# A minibinder for a Staphylococcaceae HNH endonuclease

The target was an HNH endonuclease from Staphylococcaceae, possibly a single domain of it. The site spanned helices, short strands and connecting loops, with both charged and hydrophobic side chains.

Target sequence: MQIKKRCNKQGCREFVEDVSQAYCEEHKGHTNKQYNQFRETYNKEYVSFYKSTAWRKKRKQALRRDEYICRRCKDEFGLITIATLVDHIQPSKIAWELRLDIDNLQAMCDECHAIKTAEDKIKYNL

The binder was a 63-residue miniprotein with two helices and a C-terminal tail.

Starting sequence: DDDDDALAILVKVFYLFVKQIIKRLSKSDDKEYREYYYKQAAKNFEKLLKVILNDDDRDRDYQ

Backbone model:
């Protein structure tokens, strides 16, 4: 699934090229209430996913495949570091359809995850 | 069954992790340095047990 920023006016189908803008040119005066409702709904879907049984099962599968060892520490530095989370290689916000694909998941420690998160922000303009 | 697989993984990871710690600590006679790493090893093992037992769902890829 390709993520694009849409105009936040309910019912508007225009996309906004400038991600700093909440609305297209026709709807610049739209109220923050409707924008906040959109953001709340979007955030609920992502939060619900990470609480889901499907995610919990896939997370465990990925951790067991990677033997609870941070994949990046092992592959890049030859270090055994305990993985504390499962990272989406392509972030779920970028590749929603791959959110349960085991090949898009990797076990990771907090430190490597923070580094990858910063790298992803640059790579995907997040 | 899944419990047996989890135990086997725990034993393997514990072995590898301890082996790495022993190797690192054998390079130093500094008692304060060794004590620090023993404490960090204990905290890391506790984290591993929590992850295996699903006590902490802190997978926050959604940020």
């Amino acid at each position: 699934m390709q993520i694009k920023k849409r105009c936040n006016k309910q019912g508007c189908r225009e996309f906004v090229e400038d991600v700093s803008q909440a609305y297209c040119e026709e709807h610049k005066g739209h109220t923050n209430k409707q924008y906040n409702q959109f953001r709340e709904t979007y955030n609920k879907e992502y939060v619900s996913f990470y609480k889901s049984t499907a995610w919990r099962k896939k997370r465990k599968q990925a951790l067991r495949r990677d033997e609870y060892i941070c994949r990046r520490c092992k592959d890049e530095f030859g270090l055994i570091t305990i993985a504390t989370l499962v990272d989406h290689i392509q972030p779920s916000k970028i590749a929603w359809e791959l959110r349960l694909d085991i090949d898009n998941l990797q076990a990771m420690c907090d430190e490597c995850h923070a580094i990858k998160t910063a790298e992803d922000k640059i790579k995907y303009n997040l | 069954d899944d419990d047996d697989d989890a135990l086997a993984i725990l034993v393997k990871v514990f072995y590898l992790f301890v082996k790495q710690i022993i190797k690192r600590l054998s390079k130093s006679d500094d008692k304060e340095y060794r004590e620090y790493y023993y404490k960090q090893a204990a905290k890391n093992f506790e984290k591993l047990l929590k992850v295996i037992l699903n006590d902490d769902d802190r997978d926050r890829d959604y940020q």

All structures and effects on binding here were computed, and none was tested experimentally. A script chose the changes, making each mutant from the best design so far, the incumbent.

## The binder's helices and tail

Q20W with K47F and N54F appeared detrimental to predicted binding. These changes replaced polar side chains with aromatics in helix 1, helix 2 and the tail. Neither the starting design nor the mutant could be placed reliably on the target, so contacts offered no explanation.

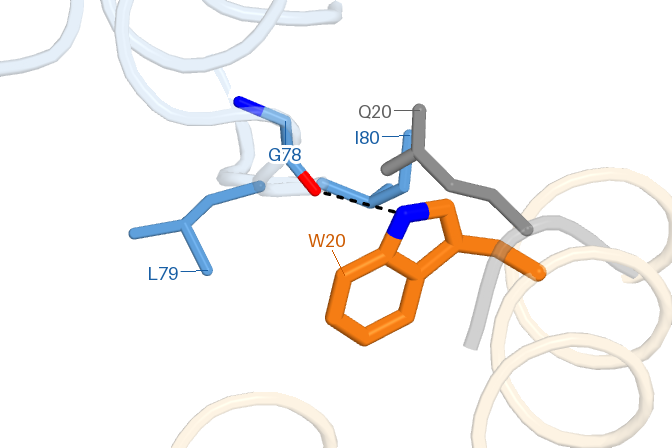
Q20W near target Gly78, Leu79 and Ile80, with the old binder overlaid on the new pose, the old side chain gray, the new one orange and target residues blue. Throughout, dashed lines are the polar contacts of just the one model drawn; some don't hold up in repeat predictions, and the text doesn't count them.

With K12R, predicted affinity was neither raised nor lowered appreciably. The change preserved a positive charge in helix 1, and the pose remained uncertain.

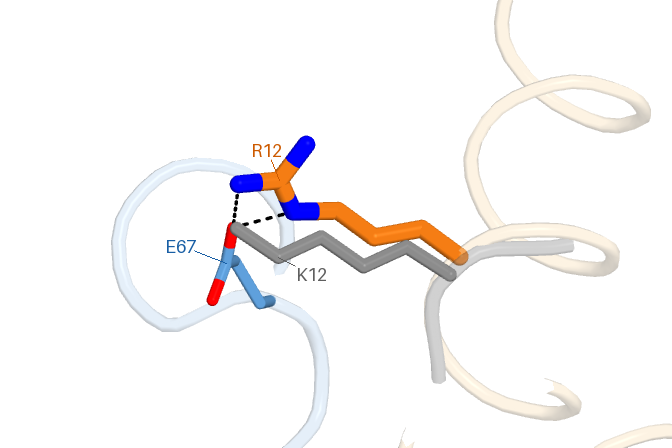
K12R with target Glu67.

Predicted affinity following R60D turned out about the same. Reversing this charge in the tail gave no dependable binding mode.

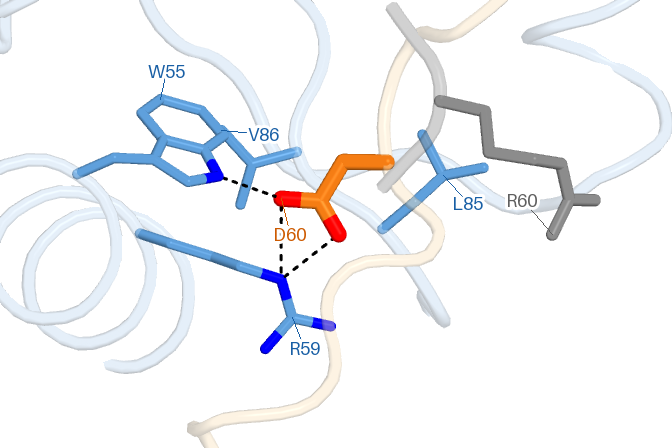
R60D with target Trp55, Arg59, Leu85 and Val86.

Scoring K12L, L16A and I52L together suggested poorer binding. Helix 1 lost a charge and some hydrophobic bulk, and helix 2 exchanged one aliphatic side chain for another. Without a trustworthy pose, the cause was unclear.

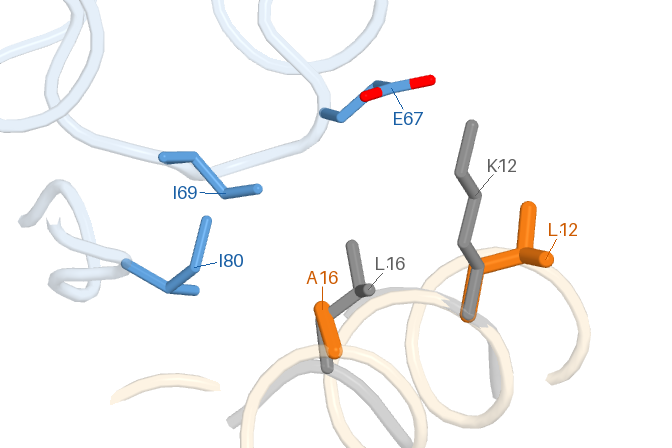
L16A and K12L with target Glu67, Ile69 and Ile80.

Binding was evaluated for I52E with Y62Q, which neither helped nor hurt the prediction. An acid at the end of helix 2 and an amide in the tail left the placement unresolved.

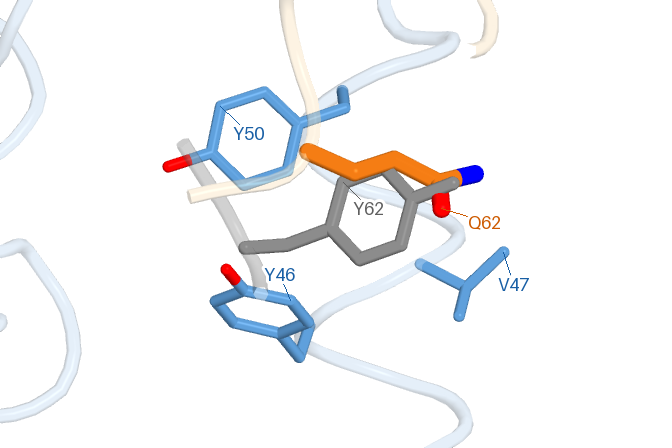
Y62Q with target Tyr46, Val47 and Tyr50.

L48M with D59N appeared inconsequential for predicted binding. Both were conservative, one in helix 2 and one in the tail, and neither design had contacts firm enough to interpret.

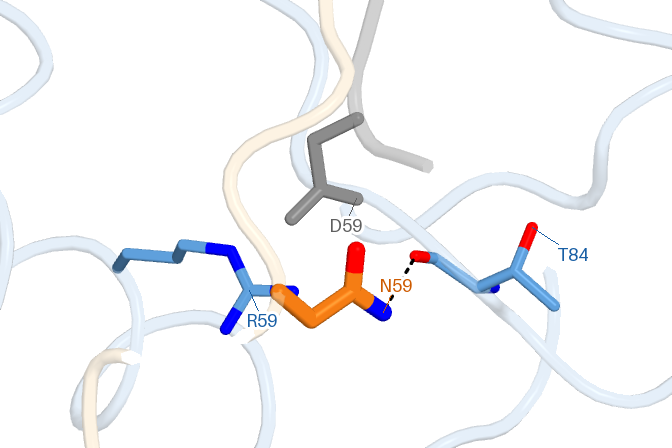
D59N with target Arg59 and Thr84, the old binder overlaid on the new pose.

With L16P, N44H and D61N, expected affinity was lowered. Proline lacks the backbone NH that a helix needs and may have disturbed helix 1, but the changes came together and the pose was unreliable. The starting design remained the incumbent.

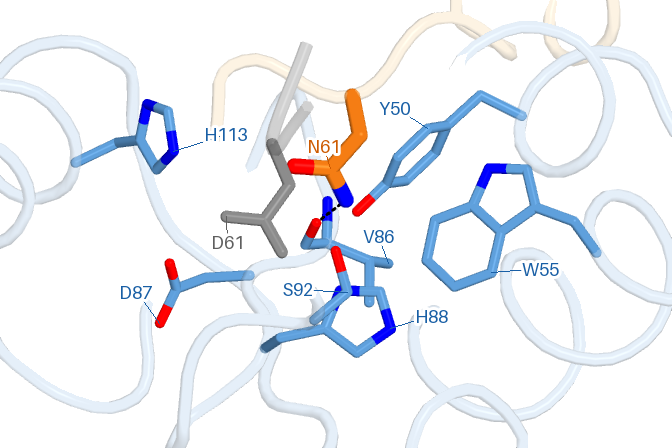
D61N with target Tyr50, Trp55, Val86, His88 and Ser92.

## Helix 2 and the start of helix 1

Predicted affinity following N44Q turned out higher, and this mutant became the incumbent. Asn44 had offered no interpretable contacts, whereas binder Gln44, in helix 2, lay against target Ile82 and hydrogen-bonded to its backbone. The extra methylene plausibly brought the amide within reach of that loop.

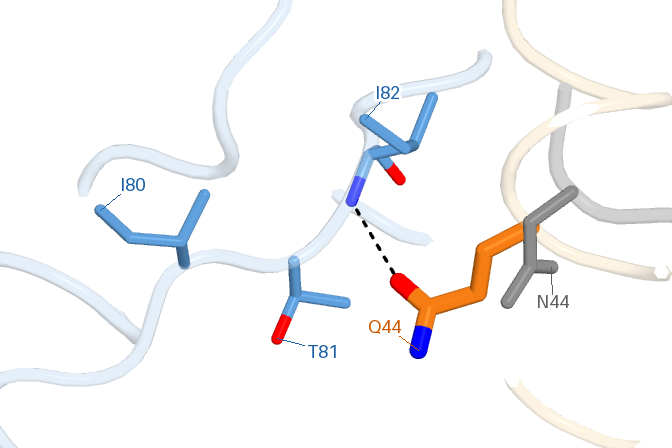
N44Q with target Ile80, Thr81 and Ile82.

Scoring D2E suggested essentially unchanged binding, so the change was dropped. Binder Asp2, at the start of helix 1, had formed salt bridges with target Lys60 and Arg64. The longer glutamate kept only the Lys60 pairing, at no evident cost.

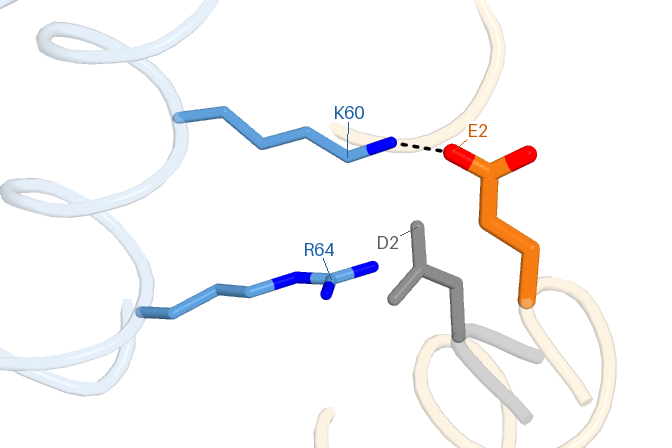
D2E with target Lys60 and Arg64.

Binding was evaluated for A6T with D55T, which helped the prediction, and both were kept. In helix 1, binder Ala6 had only grazed target Arg64. Thr6 hydrogen-bonded to it and rested against target Tyr68, a good use of a side chain with both a hydroxyl and a methyl. In the tail, Thr55 gave up Asp55's salt bridge to target Lys60 and backbone hydrogen bond to Arg59.

Binder Leu10 and Val13 also gained contact with target Tyr68, and Val13 with Ile82, while Lys12, Leu48 and Val51 lost contacts. Better seating of helix 1 may have outweighed the losses, though neither change was tested alone.

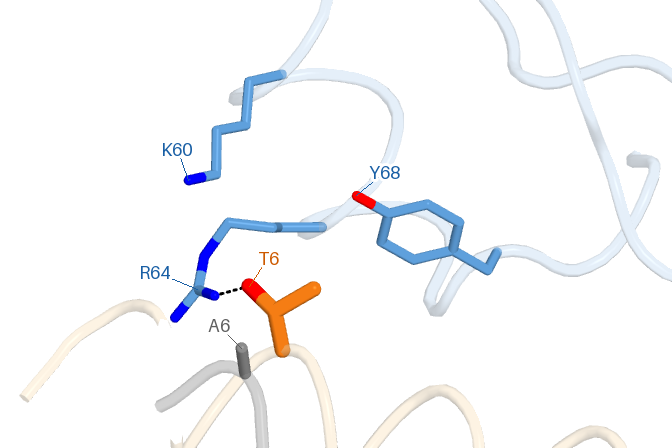
A6T with target Lys60, Arg64 and Tyr68.

K47R appeared beneficial to predicted binding and was carried forward. Binder Lys47, in helix 2, had touched target Thr84 and paired with Glu111. Arg47 kept both, added a salt bridge to Asp110, and lay against Thr81, Ile82 and Cys109. Its broad, flat guanidinium probably suited a spot where neighboring acids bordered a surface available for packing. Elsewhere, binder Lys43 paired with target Glu111, and Gln20 and Gln44 gained hydrogen bonds to the backbone of target Gly78 and Ile80, respectively.

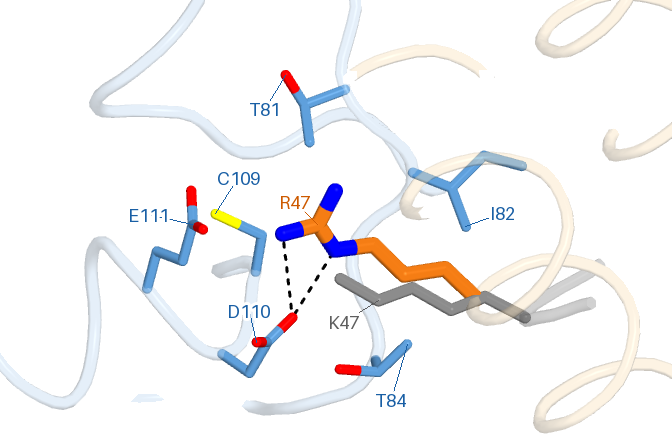
K47R with target Thr81, Ile82, Thr84, Cys109, Asp110 and Glu111.

With Q44L, predicted affinity was lowered sharply, and the incumbent stood. Binder Leu44 still touched target Ile82 but could not make glutamine's hydrogen bonds to the backbone of Ile80 and Ile82. Binder Gln20 lost its bond to target Gly78 too, and new salt bridges elsewhere did not compensate. Despite its isoleucines, this loop seemed to need a polar partner for its backbone.

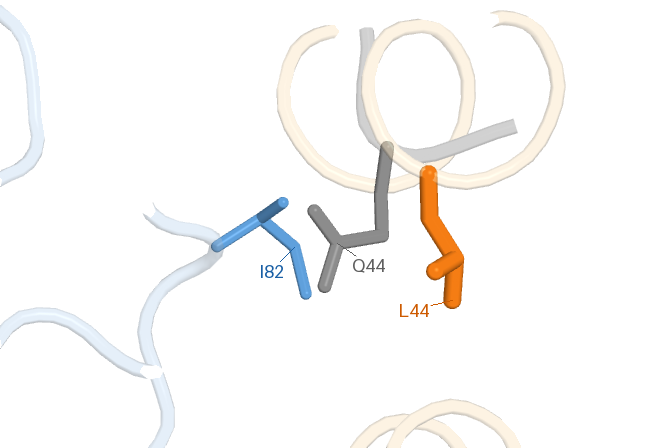
Q44L with target Ile82, the old binder overlaid on the new pose.

Predicted affinity following D2E, now made in the newer incumbent, turned out about the same. Binder Asp2 only brushed target Lys60 and Arg64, while Glu2 formed a salt bridge with Lys60. An exposed ion pair at a helix end may be worth little, and Asp2 stayed.

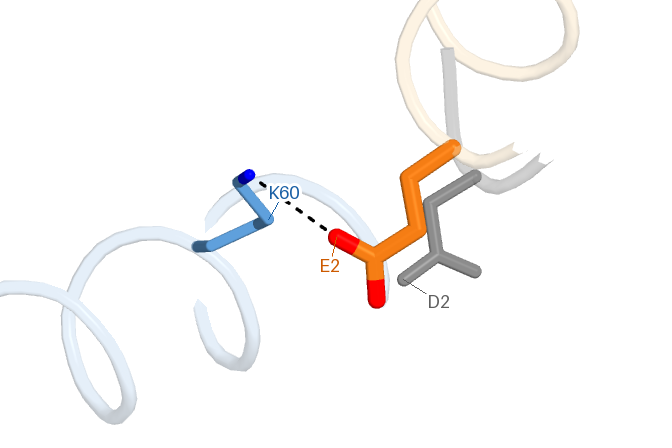
D2E with target Lys60.

Scoring R47H with R60E suggested poorer binding, and neither was kept. Of arginine's partners, binder His47 retained only target Thr84, losing the salt bridges to Asp110 and Glu111. Binder Gln20 and Gln44 also lost hydrogen bonds to the target loop. In the tail, Glu60 touched target Tyr50, whereas Arg60 had no lasting partner. The shorter, mostly neutral histidine was the likelier cause, though it was not isolated.

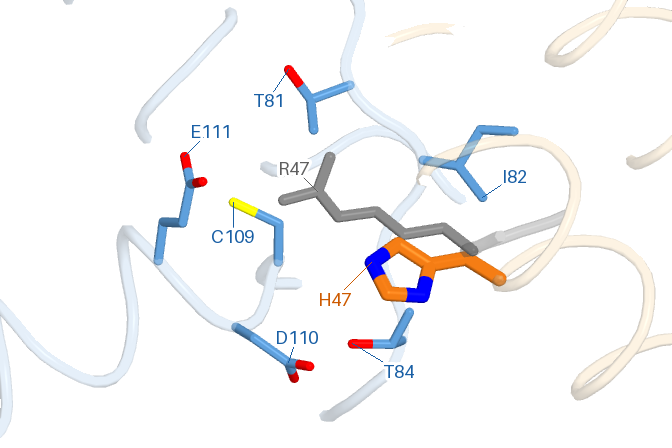
R47H with target Thr81, Ile82, Thr84, Cys109, Asp110 and Glu111.

Binding was evaluated for R47Y with V51N, which hurt the prediction severely and left the incumbent in place. Binder Tyr47 leaned on target Ile82 and Thr84 but had no charge to offer the acids. One helical turn along, Val51 had sat against target Tyr68 and Thr84, and polar Asn51 held neither. The large drop may have reflected losing both charge pairing and nonpolar contact.

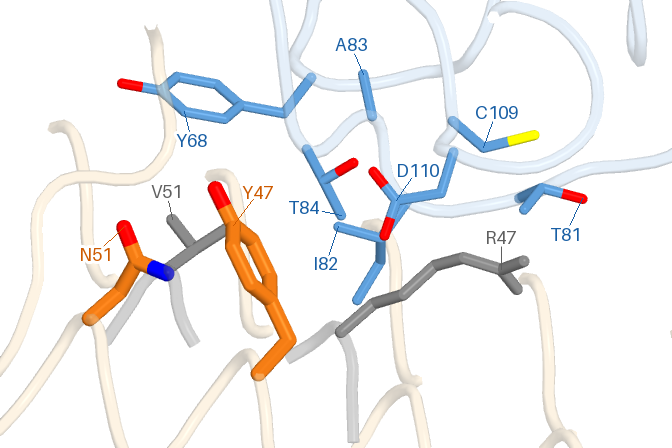
R47Y and V51N with target Tyr68, Ile82, Thr84, Cys109 and Asp110.

## Helix faces and the tip of the tail

F17A with K50F and Y62N appeared beneficial to predicted binding, giving a new incumbent. In helix 1, binder Ala17 kept phenylalanine's contact with target Ile80, while Leu16 gained contact with Ile80 and Phe14 with Ile82. The smaller side chain perhaps let the helix settle closer.

In helix 2, Phe50 rested on target Thr84, whereas Lys50 had lacked a stable partner, although binder Gln44 and Leu48 lost packing with target Ile82. In the tail, Tyr62 had only skimmed target Tyr46 and Tyr50, but Asn62 sat against Tyr50 with a backbone hydrogen bond. The credit could not be divided among these changes.

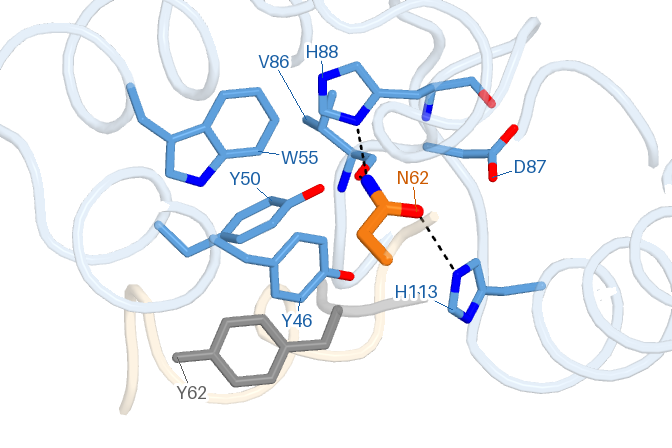
Y62N with target Tyr46, Tyr50, Trp55, Val86 and His88.

With D2E, I9M and N62Y, expected affinity was neither raised nor lowered, so the incumbent stayed. Binder Glu2 kept the backbone hydrogen bond to target Arg64 and added a salt bridge with Lys60. Met9, in helix 1, kept isoleucine's contact with target Tyr68 but traded Glu67 for Arg64. Tyr62 gave up the bond to target Tyr50 and just skimmed Tyr46 and Val47. Either these differences offset one another or each mattered little.

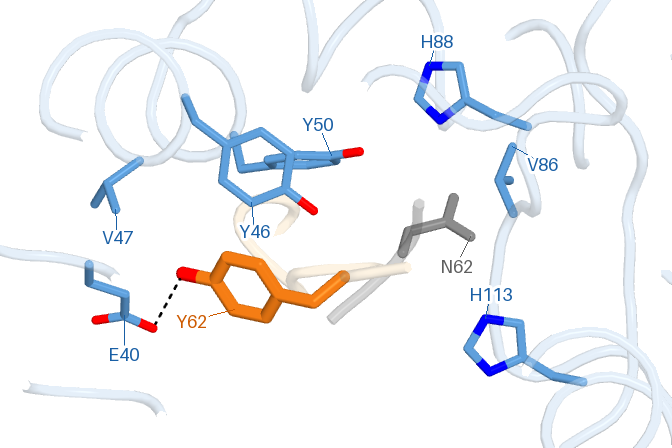
N62Y with target Tyr46, Val47, Tyr50, Val86 and His88.

Predicted affinity following I9M alone turned out essentially unchanged, and Ile9 was retained. Binder Met9 again lay against target Arg64 and Tyr68 instead of Glu67 and Tyr68, and Arg47 lost contact with target Cys109. Either hydrophobic side chain seemed adequate beside the tyrosine ring.

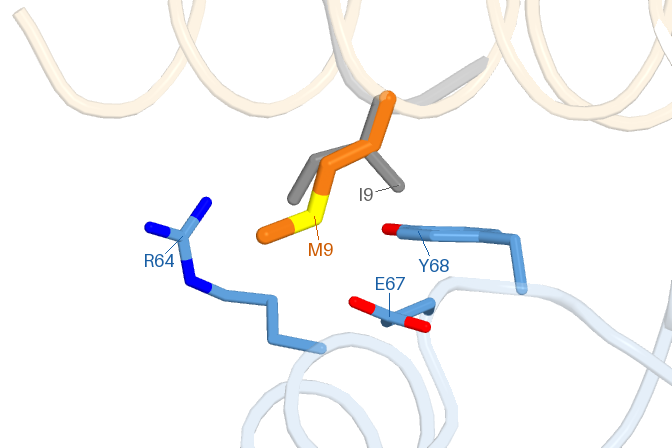
I9M with target Arg64, Glu67 and Tyr68.

## The whole interface

The best design carried A6T, F17A, N44Q, K47R, K50F, D55T and Y62N. It was predicted to bind far better than the start, with a confidently modeled interface.

Final sequence: DDDDDTLAILVKVFYLAVKQIIKRLSKSDDKEYREYYYKQAAKQFERLLFVILNTDDRDRDNQ

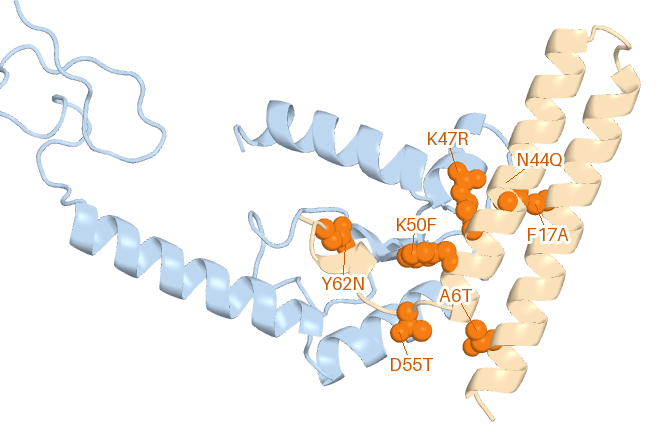
The final complex, with the target pale blue, the binder pale orange and side chains differing from the start as orange spheres.

The predictions most clearly favored two residues in binder helix 2: glutamine at 44, bonding to the backbone of target Ile80 and Ile82, and arginine at 47, lying across Thr81, Ile82, Thr84 and Cys109 while pairing with Asp110 and Glu111. Binder Gln20 and Lys43 extended these polar contacts.

With less direct evidence, they favored a largely nonpolar helix 1 face, from Ile9 to Ala17, against target Tyr68, Ile69, Ile80 and Ile82. Binder Thr6 linked target Arg64 and Tyr68, and hydrophobic Phe50 and Val51 covered Thr84. Binder Asp5, Asp56 and Asp59 paired with target arginines, and Asn62 met target Tyr50.

The predictions argued against leucine at binder position 44 and, from combined changes only, against histidine or aromatics at 47 and asparagine at 51. Lengthening the acid at position 2 or using methionine at 9 brought no expected gain.